# Shaping a minibinder against a PC4 domain protein

The target is a transcriptional coactivator p15 (PC4) C-terminal domain-containing protein from unclassified Elusimicrobiota, and the sequence shown may be one domain of it.

Target: MNSTLVDKVVKNKLEEIWVSALRNNLVDIRIYFYFPNQPEPKPTKKGIWISFKHIPKLIQAFEKLIANPEALVDVELKSDKKSQLRTYSAKYDNKNLVHIRQFYLKAGEFAPGRGIAFPLDVLPRMIEALKKAAPLDGKV

Starting minibinder, 70 residues: QDFGGFASADDVLAKLEKQMEKRGIKPLDPDLKDTIKDVIESLADEASSPEETREKITALIENILETLQQ

The predicted pose of the binder on its target:
Amino acid sequence: MNSTLVDKVVKNKLEEIWVSALRNNLVDIRIYFYFPNQPEPKPTKKGIWISFKHIPKLIQAFEKLIANPEALVDVELKSDKKSQLRTYSAKYDNKNLVHIRQFYLKAGEFAPGRGIAFPLDVLPRMIEALKKAAPLDGKV
Amino acid sequence: QDFGGFASADDVLAKLEKQMEKRGIKPLDPDLKDTIKDVIESLADEASSPEETREKITALIENILETLQQ
């Protein structure tokens, strides 16, 4: 699949978040992990494809969290009968994480599926990466 | 599924965490721990033999320890 790497965002000593523009007006946002003896990290299963049209609302949610880290943010970017795409903040072991995650209908309830999470301190770099990606809509 | 002599990916994680404790490395945050679990499972799925699985898991553990040890 043809893709254009837009930005690499450091998450921690072992991981990066790569933002790539894909064909069909999609953005891949994915955890890359540093394996032994490799100069570049490799993609992991933790990632998500989103439409470019969701970027403004995603940035808006992130800006709210930067302005107020204690805000309860939970934004539905897209939904249909069987799935929801959401971005939200949630505490995990006393740390606030930011999620971009697909939820799938299971047994009458939406359950979390594919996505990524990262600490709040990564938000400024993620906003920068998403702003770099936005102009590529329709151009990959 | 063969995890290089371990019963599961969780047992591999337990060994990693034990080694981290011995080296004075602070515990993995749960999000990173979940990623490492997925990586372990991927290595076990891709390996063609139990010996290859053991080699890849051993190298992974040492790489993580060295990286986090700084």

The site spans strands and loops of the target, whose L14, F33, F35 and P36 form a nonpolar surface beside the charged K11, E15 and K46. The binder's helix 2 reaches across both regions, while helix 3 lies against the target loops carrying K13, L14 and P36.

Every structure and outcome here is a computed prediction, and none has been checked by experiment. Each step makes two substitutions in the binder and is compared with the baseline, the best design so far.

## 1. D34L and A59F

Binder D34 forms a salt bridge with target K46, and binder A59 rests against target P36. What happens when both become larger and nonpolar, through D34L and A59F?

The result is a large predicted loss, and the starting design remains the baseline. The binder cannot be placed reliably, so its new contacts are unknown. Leucine cannot pair with a charge, and phenylalanine may crowd the proline.

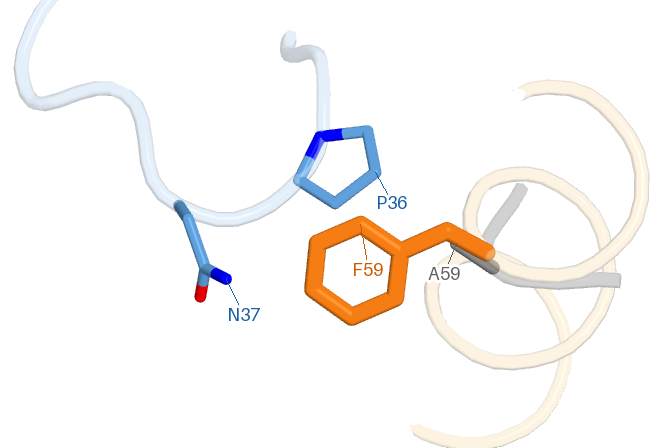
Binder substitution A59F is shown near target P36 and N37, with the old side chain gray, the new one orange and target residues blue. Dashes in these pictures mark polar contacts in a single prediction; the text follows the consensus of the predictions, so the two can differ.

## 2. P30E and D31S

Early in helix 2, binder P30 touches target Y92 and D93. Its neighbor D31 pairs with target K11 and K46, close to the like-charged E15. How do P30E and D31S fare?

They are predicted to destabilize the complex and are dropped. E30 keeps target Y92, while S31 hydrogen-bonds to target K11 and touches A117. Target K46 picks up binder D38 but loses its bonds to binder positions 31 and 35, which may be costly in this setting.

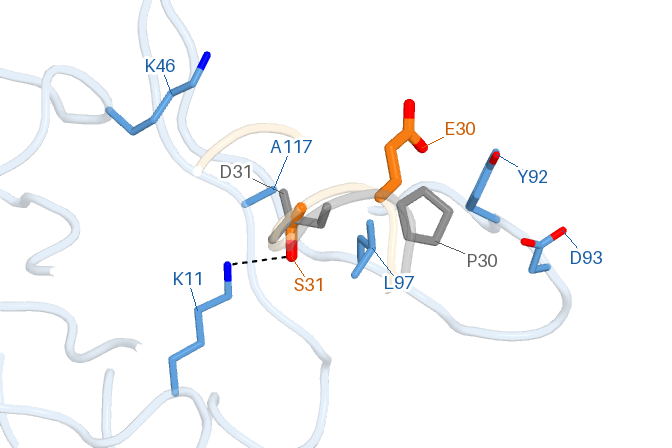
D31S and P30E appear with target K11, K46, Y92, D93 and A117.

## 3. T35Y and V39W

In the middle of helix 2, T35 hydrogen-bonds to target E15 and K46, and V39 sits against target F33 and F35. What do the aromatic rings of T35Y and V39W bring?

They bring a large predicted loss, with no dependable binding arrangement. These central positions may lack room for rings, though either substitution could be responsible.

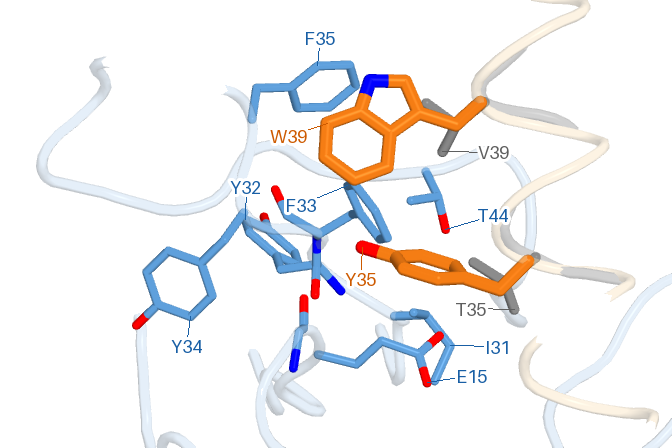
T35Y and V39W, with the variant laid onto the earlier design's pose, are shown near target E15, F33 and F35.

## 4. D31H and L43Q

Suppose D31H replaces the aspartate between target K11 and K46, while L43Q replaces a helix 2 leucine lying against target F35. Which way does the design move?

The pair is predicted to destabilize the complex greatly. H31 hydrogen-bonds to target K11 and touches L97 and P119, while target K46 shifts its pairing to binder D38. Q43 still meets target F35, but a polar amide probably suits that ring less than leucine does.

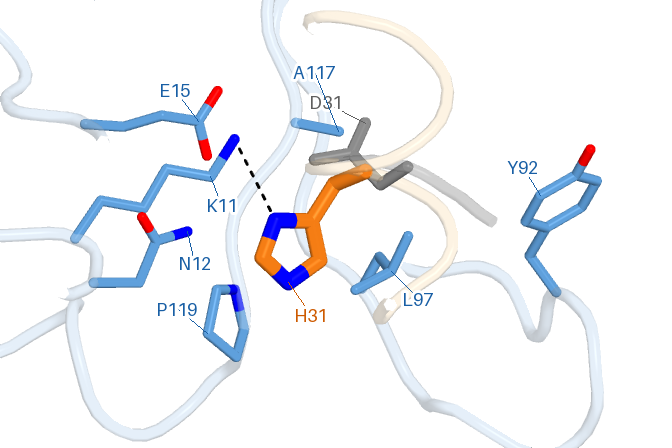
D31H is shown with target K11, E15, L97 and P119.

## 5. P30K and T67Q

Binder P30 lies beside target Y92 and D93, and T67, late in helix 3, touches target K13 and L14. What follows from P30K and T67Q?

A large predicted loss follows. K30 retains only target Y92, Q67 retains only target L14, and binder D34 loses its salt bridge to target K46. The interface seems to loosen at both ends.

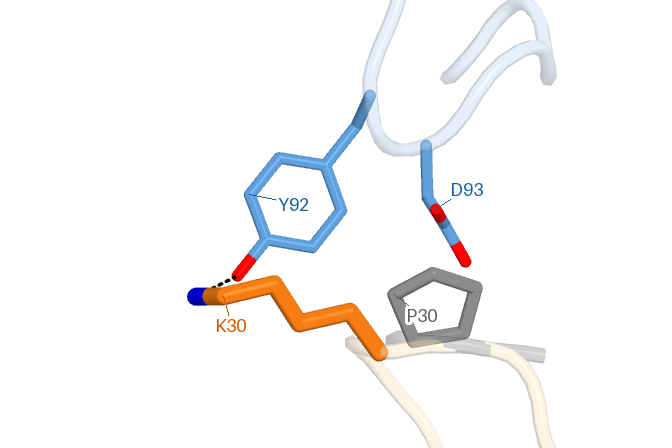
P30K appears beside target Y92 and D93.

## 6. P30E and S42Y

P30E again replaces the proline beside target Y92 and D93, and S42Y replaces a helix 2 serine that only grazes target K45. How does this combination do?

It is predicted to stabilize the complex, and both substitutions enter the baseline. Y42 lies against target F35. E30 keeps target Y92 and gains a backbone hydrogen bond with target D93, despite their like charges. The added aromatic contact is a plausible source of the gain, but this step cannot separate the two substitutions.

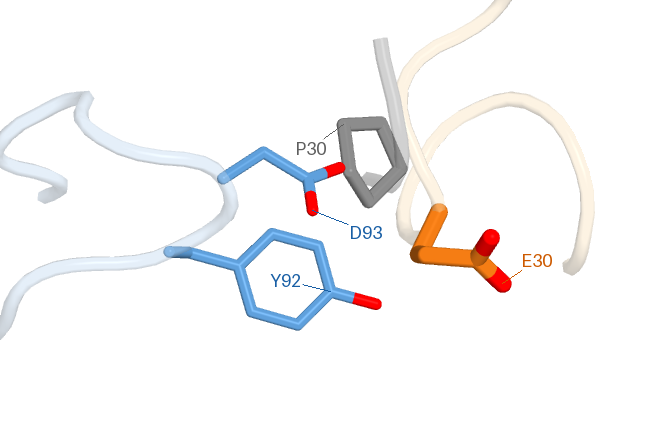
P30E is shown with target Y92 and D93.

## 7. V39T and A59Y

Binder V39 nestles against target F33 and F35, and binder A59 meets target P36. What should we expect from V39T and A59Y?

The predicted loss is large, and no reliable placement emerges. Threonine resembles valine in shape but would bring a hydroxyl to a nonpolar surface, and tyrosine may be too large beside the proline.

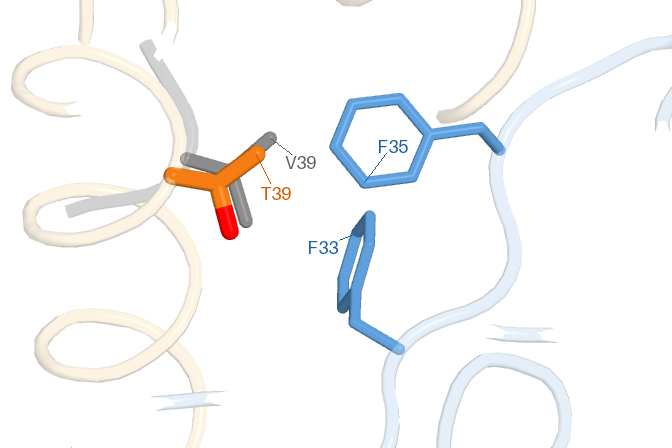
V39T is shown against target F33 and F35.

## 8. D31E and T67E

D31E lengthens the acid that pairs with target K11 and K46, and T67E puts an acid where threonine touches target K13 and L14. How do these lysine-bearing regions respond?

The complex is predicted to be much less stable. E31 still touches target K46 but keeps a salt bridge only with K11, and E67 loses target K13 instead of pairing with it. A nearby opposite charge apparently helps little without suitable geometry.

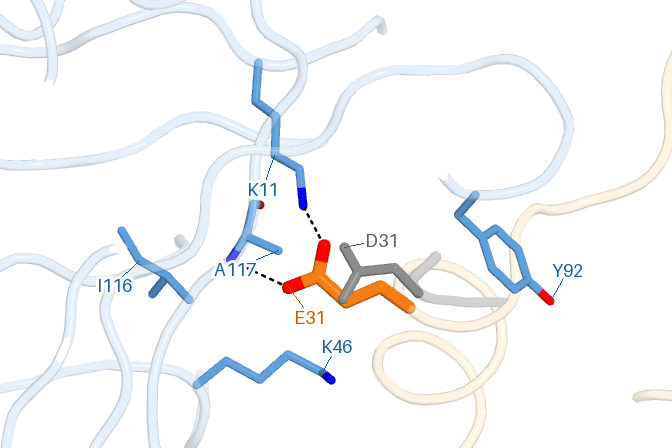
D31E appears with target K11, K46, Y92 and A117.

## 9. D31H and L68M

What if D31H again replaces the partner of target K11 and K46, now alongside L68M, where helix 3 leans on target K13 and L14?

This is a large predicted loss. M68 keeps the leucine's contacts, but H31 touches only target A117, and binder T35 loses its hydrogen bond to target K46. Both histidine variants fare badly, hinting that the ring fits poorly here, although neither tests it alone.

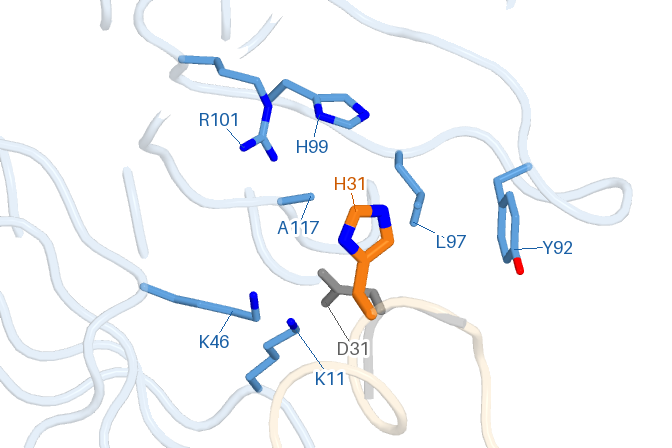
D31H is shown among target K11, K46, Y92, L97 and A117.

## 10. A59E and I64R

On helix 3, A59 touches target P36, and I64 lies against target L14 and F33. What is the effect of adding charges with A59E and I64R?

They are predicted to destabilize the complex severely, leaving the binder's position uncertain. Burying a charge means stripping away its water, and this nonpolar surface probably offers little in return.

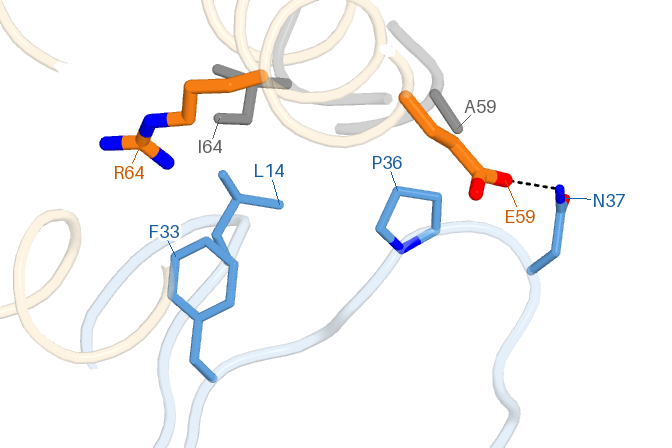
I64R and A59E appear with target L14, F33, P36 and N37.

## 11. L43F and N63E

Binder L43 meets target F35, while N63 on helix 3 rests against target P36. Where do L43F and N63E lead?

They lead to a large predicted loss, without a trustworthy model of the complex. Glutamate may sit poorly against the target's proline loop, though the bulkier phenylalanine could also contribute.

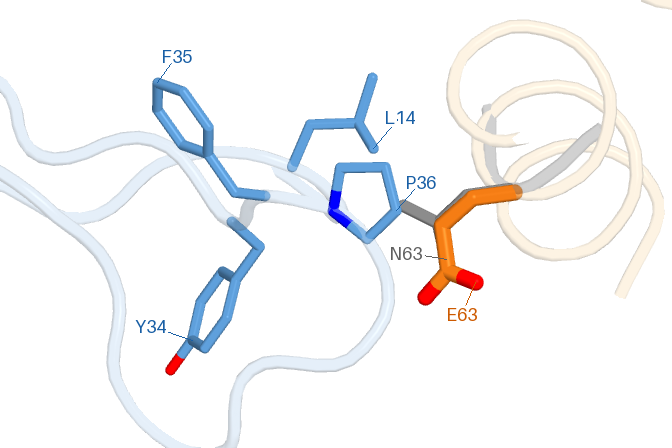
N63E is shown near target L14, Y34, F35 and P36.

## 12. E30D and L43F

Now L43F, facing target F35, comes with E30D, which shortens the glutamate contacting target Y92 and D93. How does this compare with the baseline?

It gives a predicted loss, milder than the previous one. D30 touches and hydrogen-bonds to target Y92 but lacks the backbone bond to D93, and F43 stays on target F35. Neither phenylalanine variant suggests that a ring improves on leucine here.

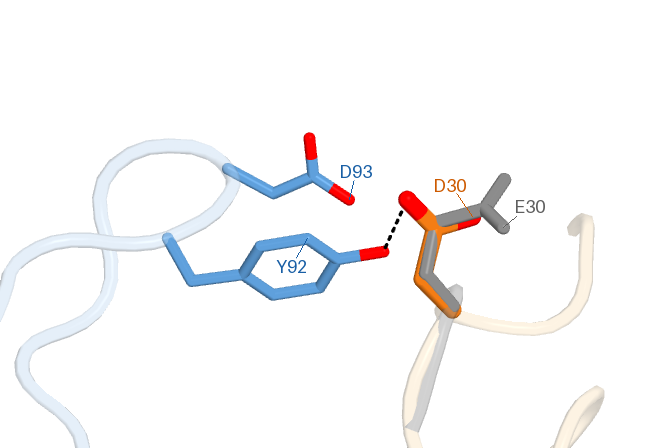
E30D appears beside target Y92 and D93.

## 13. T35I and L68Y

Binder T35 hydrogen-bonds to target E15 and K46, and binder L68 touches target K13 and L14. What comes of T35I and L68Y?

The pair is predicted to destabilize the complex greatly. Y68 keeps the same neighbors, and I35 contacts target E15, I31, F33 and K46. However, the threonine hydroxyl is gone, binder D31 loses its bonds to target K46, and binder L32 leaves target L14. The added nonpolar contact may not repay that disruption.

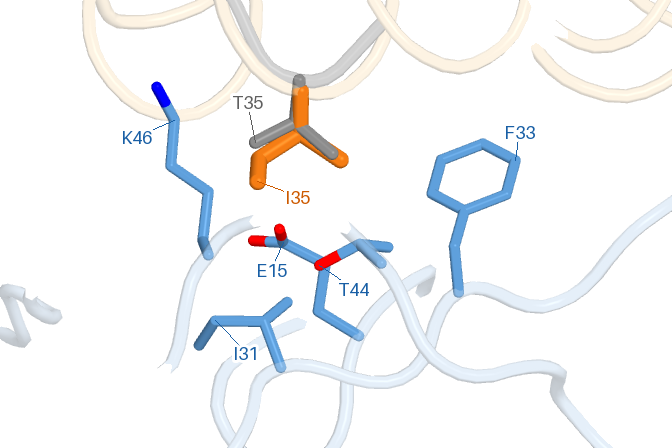
T35I is shown with target E15, I31, F33, T44 and K46.

## 14. L32M and L68F

Binder L32 on helix 2 touches target L14 and E15, and binder L68 touches target K13 and L14. How do the nonpolar exchanges L32M and L68F turn out?

The outcome is a predicted loss. M32 keeps its neighbors, F68 keeps only target L14, and binder T35 and T67 gain contacts. Binder I36 and I64 both leave target F33, which suggests that the replacements disturb the fit at the center.

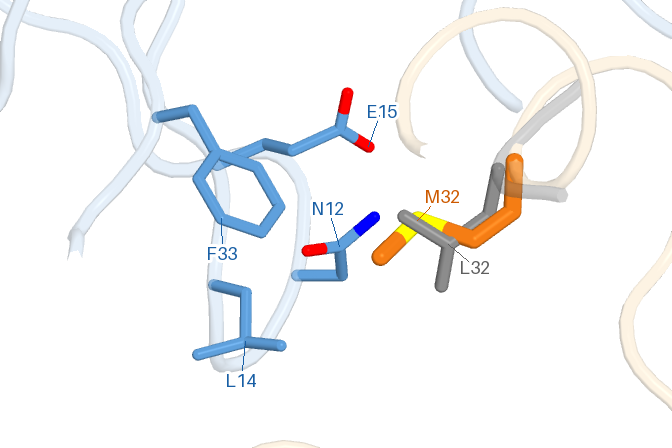
L32M appears with target N12, L14, E15 and F33.

## 15. L32I and Q70Y

L32I moves a side-chain branch beside target L14 and E15. Q70Y changes the binder's last residue, which has a backbone hydrogen bond with target K13. What would you predict?

The predicted loss is large. Both positions keep the same interactions, so the contacts do not explain this result.

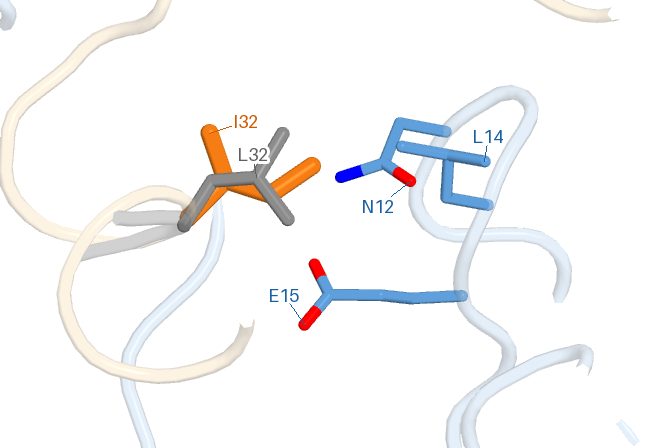
L32I is shown beside target N12, L14 and E15.

## 16. D31S and E52Q

D31S removes the acid paired with target K11 and K46, while E52Q alters a helix 3 position with no lasting target contact. What happens on the present baseline?

Predicted stability is essentially unchanged, and neither substitution is kept. S31 hydrogen-bonds to target K11 and touches A117. Target K46 loses its bond to binder T35 but pairs with binder D38. That pairing, with less repulsion near target E15, may offset the lost salt bridges.

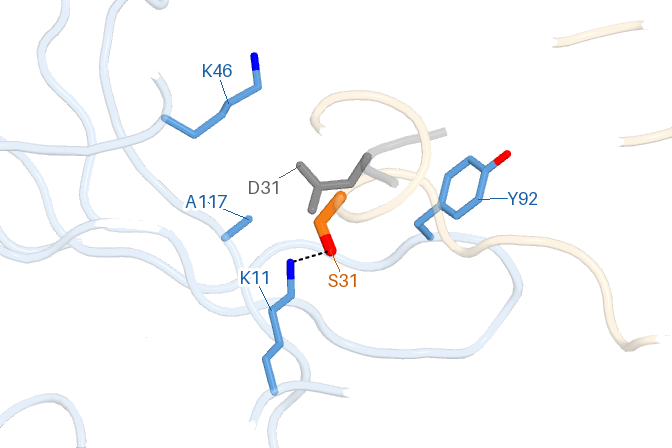
D31S appears with target K11, K46, Y92 and A117.

## 17. E30P and E51R

E30P restores proline where glutamate contacts target Y92 and D93, and E51R reverses a helix 3 charge that has no regular target partner. Which way does the balance go?

It stays about level in the prediction, so the baseline keeps E30 and E51. P30 touches target Y92, and R51 stays clear of the target. Glutamate thus seems dispensable at position 30, pointing indirectly to S42Y for the gain in step 6.

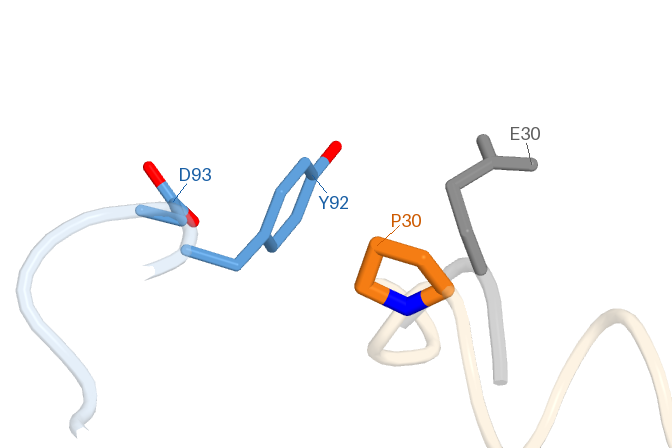
E30P is shown beside target Y92 and D93.

## 18. D31S and D38A

D31S again replaces the partner of target K11 and K46, this time with D38A, at a helix 2 aspartate that only brushes target K45. What does removing both acids do?

It yields a predicted gain, and both substitutions join the baseline. S31 hydrogen-bonds to target K11 and touches A117, and A38 lies against target K46. Binder T35 loses its bond to that lysine but settles against target E15. Since D31S brings no gain in steps 2 or 16, alanine against the lysine's nonpolar stem may matter, alone or together with the serine.

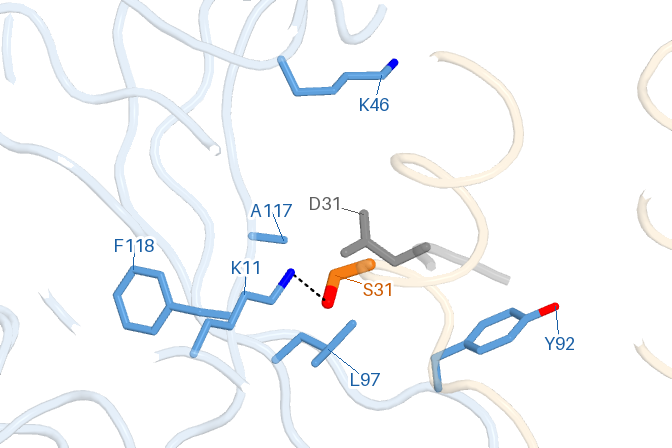
D31S is shown among target K11, K46, Y92, L97 and A117.

## 19. D29W and N63L

Binder D29, in the loop before helix 2, skims target K95 and P119, and binder N63 rests on target P36. How do the hydrophobic replacements D29W and N63L fare?

They are predicted to destabilize the complex greatly and are discarded. With no reliable placement, the cause is uncertain. Tryptophan may crowd the edge of the site, or position 63 may need asparagine's compact, neutral amide, which would also fit step 11.

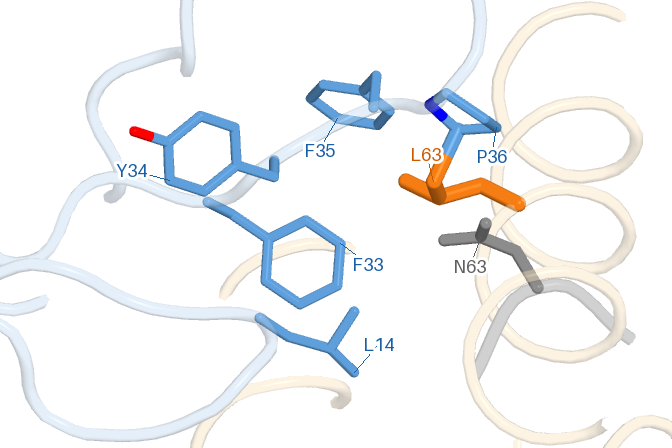
N63L appears with target L14, F33, Y34, F35 and P36.

## What the predictions favor

The best design is the one from step 18. It carries P30E, D31S, D38A and S42Y, has a confidently modelled interface, and shows a predicted gain over the start.

Final design: QDFGGFASADDVLAKLEKQMEKRGIKPLDESLKDTIKAVIEYLADEASSPEETREKITALIENILETLQQ

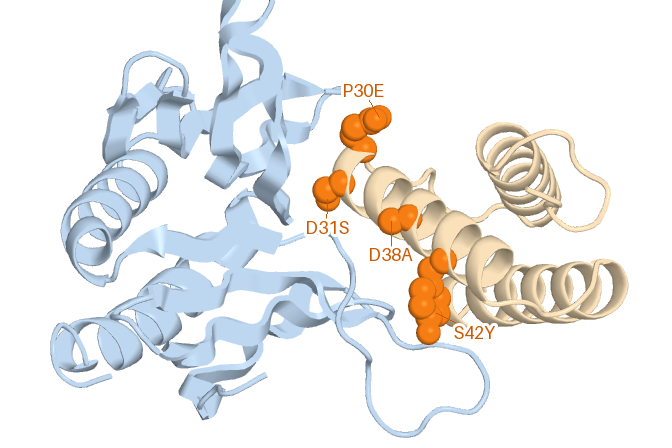
The whole final complex is shown with the target pale blue, the binder pale orange and the side chains that differ from the start as orange spheres.

Because substitutions come in pairs, the preferences of single positions remain inferences. The predictions favor a core of moderately sized aliphatic side chains, with binder L32, V39, L43, L60, I64 and L68 covering target L14, F33 and F35. An aromatic ring suits binder position 42, where it extends the contact with target F35. Along helix 3, compact residues are favored: A59 and N63 against target P36, and T67 against target K13 and L14.

In the charged region, the predictions favor short side chains. Binder S31 hydrogen-bonds to target K11, binder T35 hydrogen-bonds to target E15, and binder D34 pairs with target K46 while binder A38 rests against it. Binder position 30 accepts glutamate or proline beside target Y92.

The predictions disfavor designs that put bulky residues at binder positions 31, 35, 39 or 59, add charged or polar groups against the nonpolar surface, or reshape the interface leucines. This target appears to want a closely fitted nonpolar core, an aromatic contact at its rim, and small partners for its charges.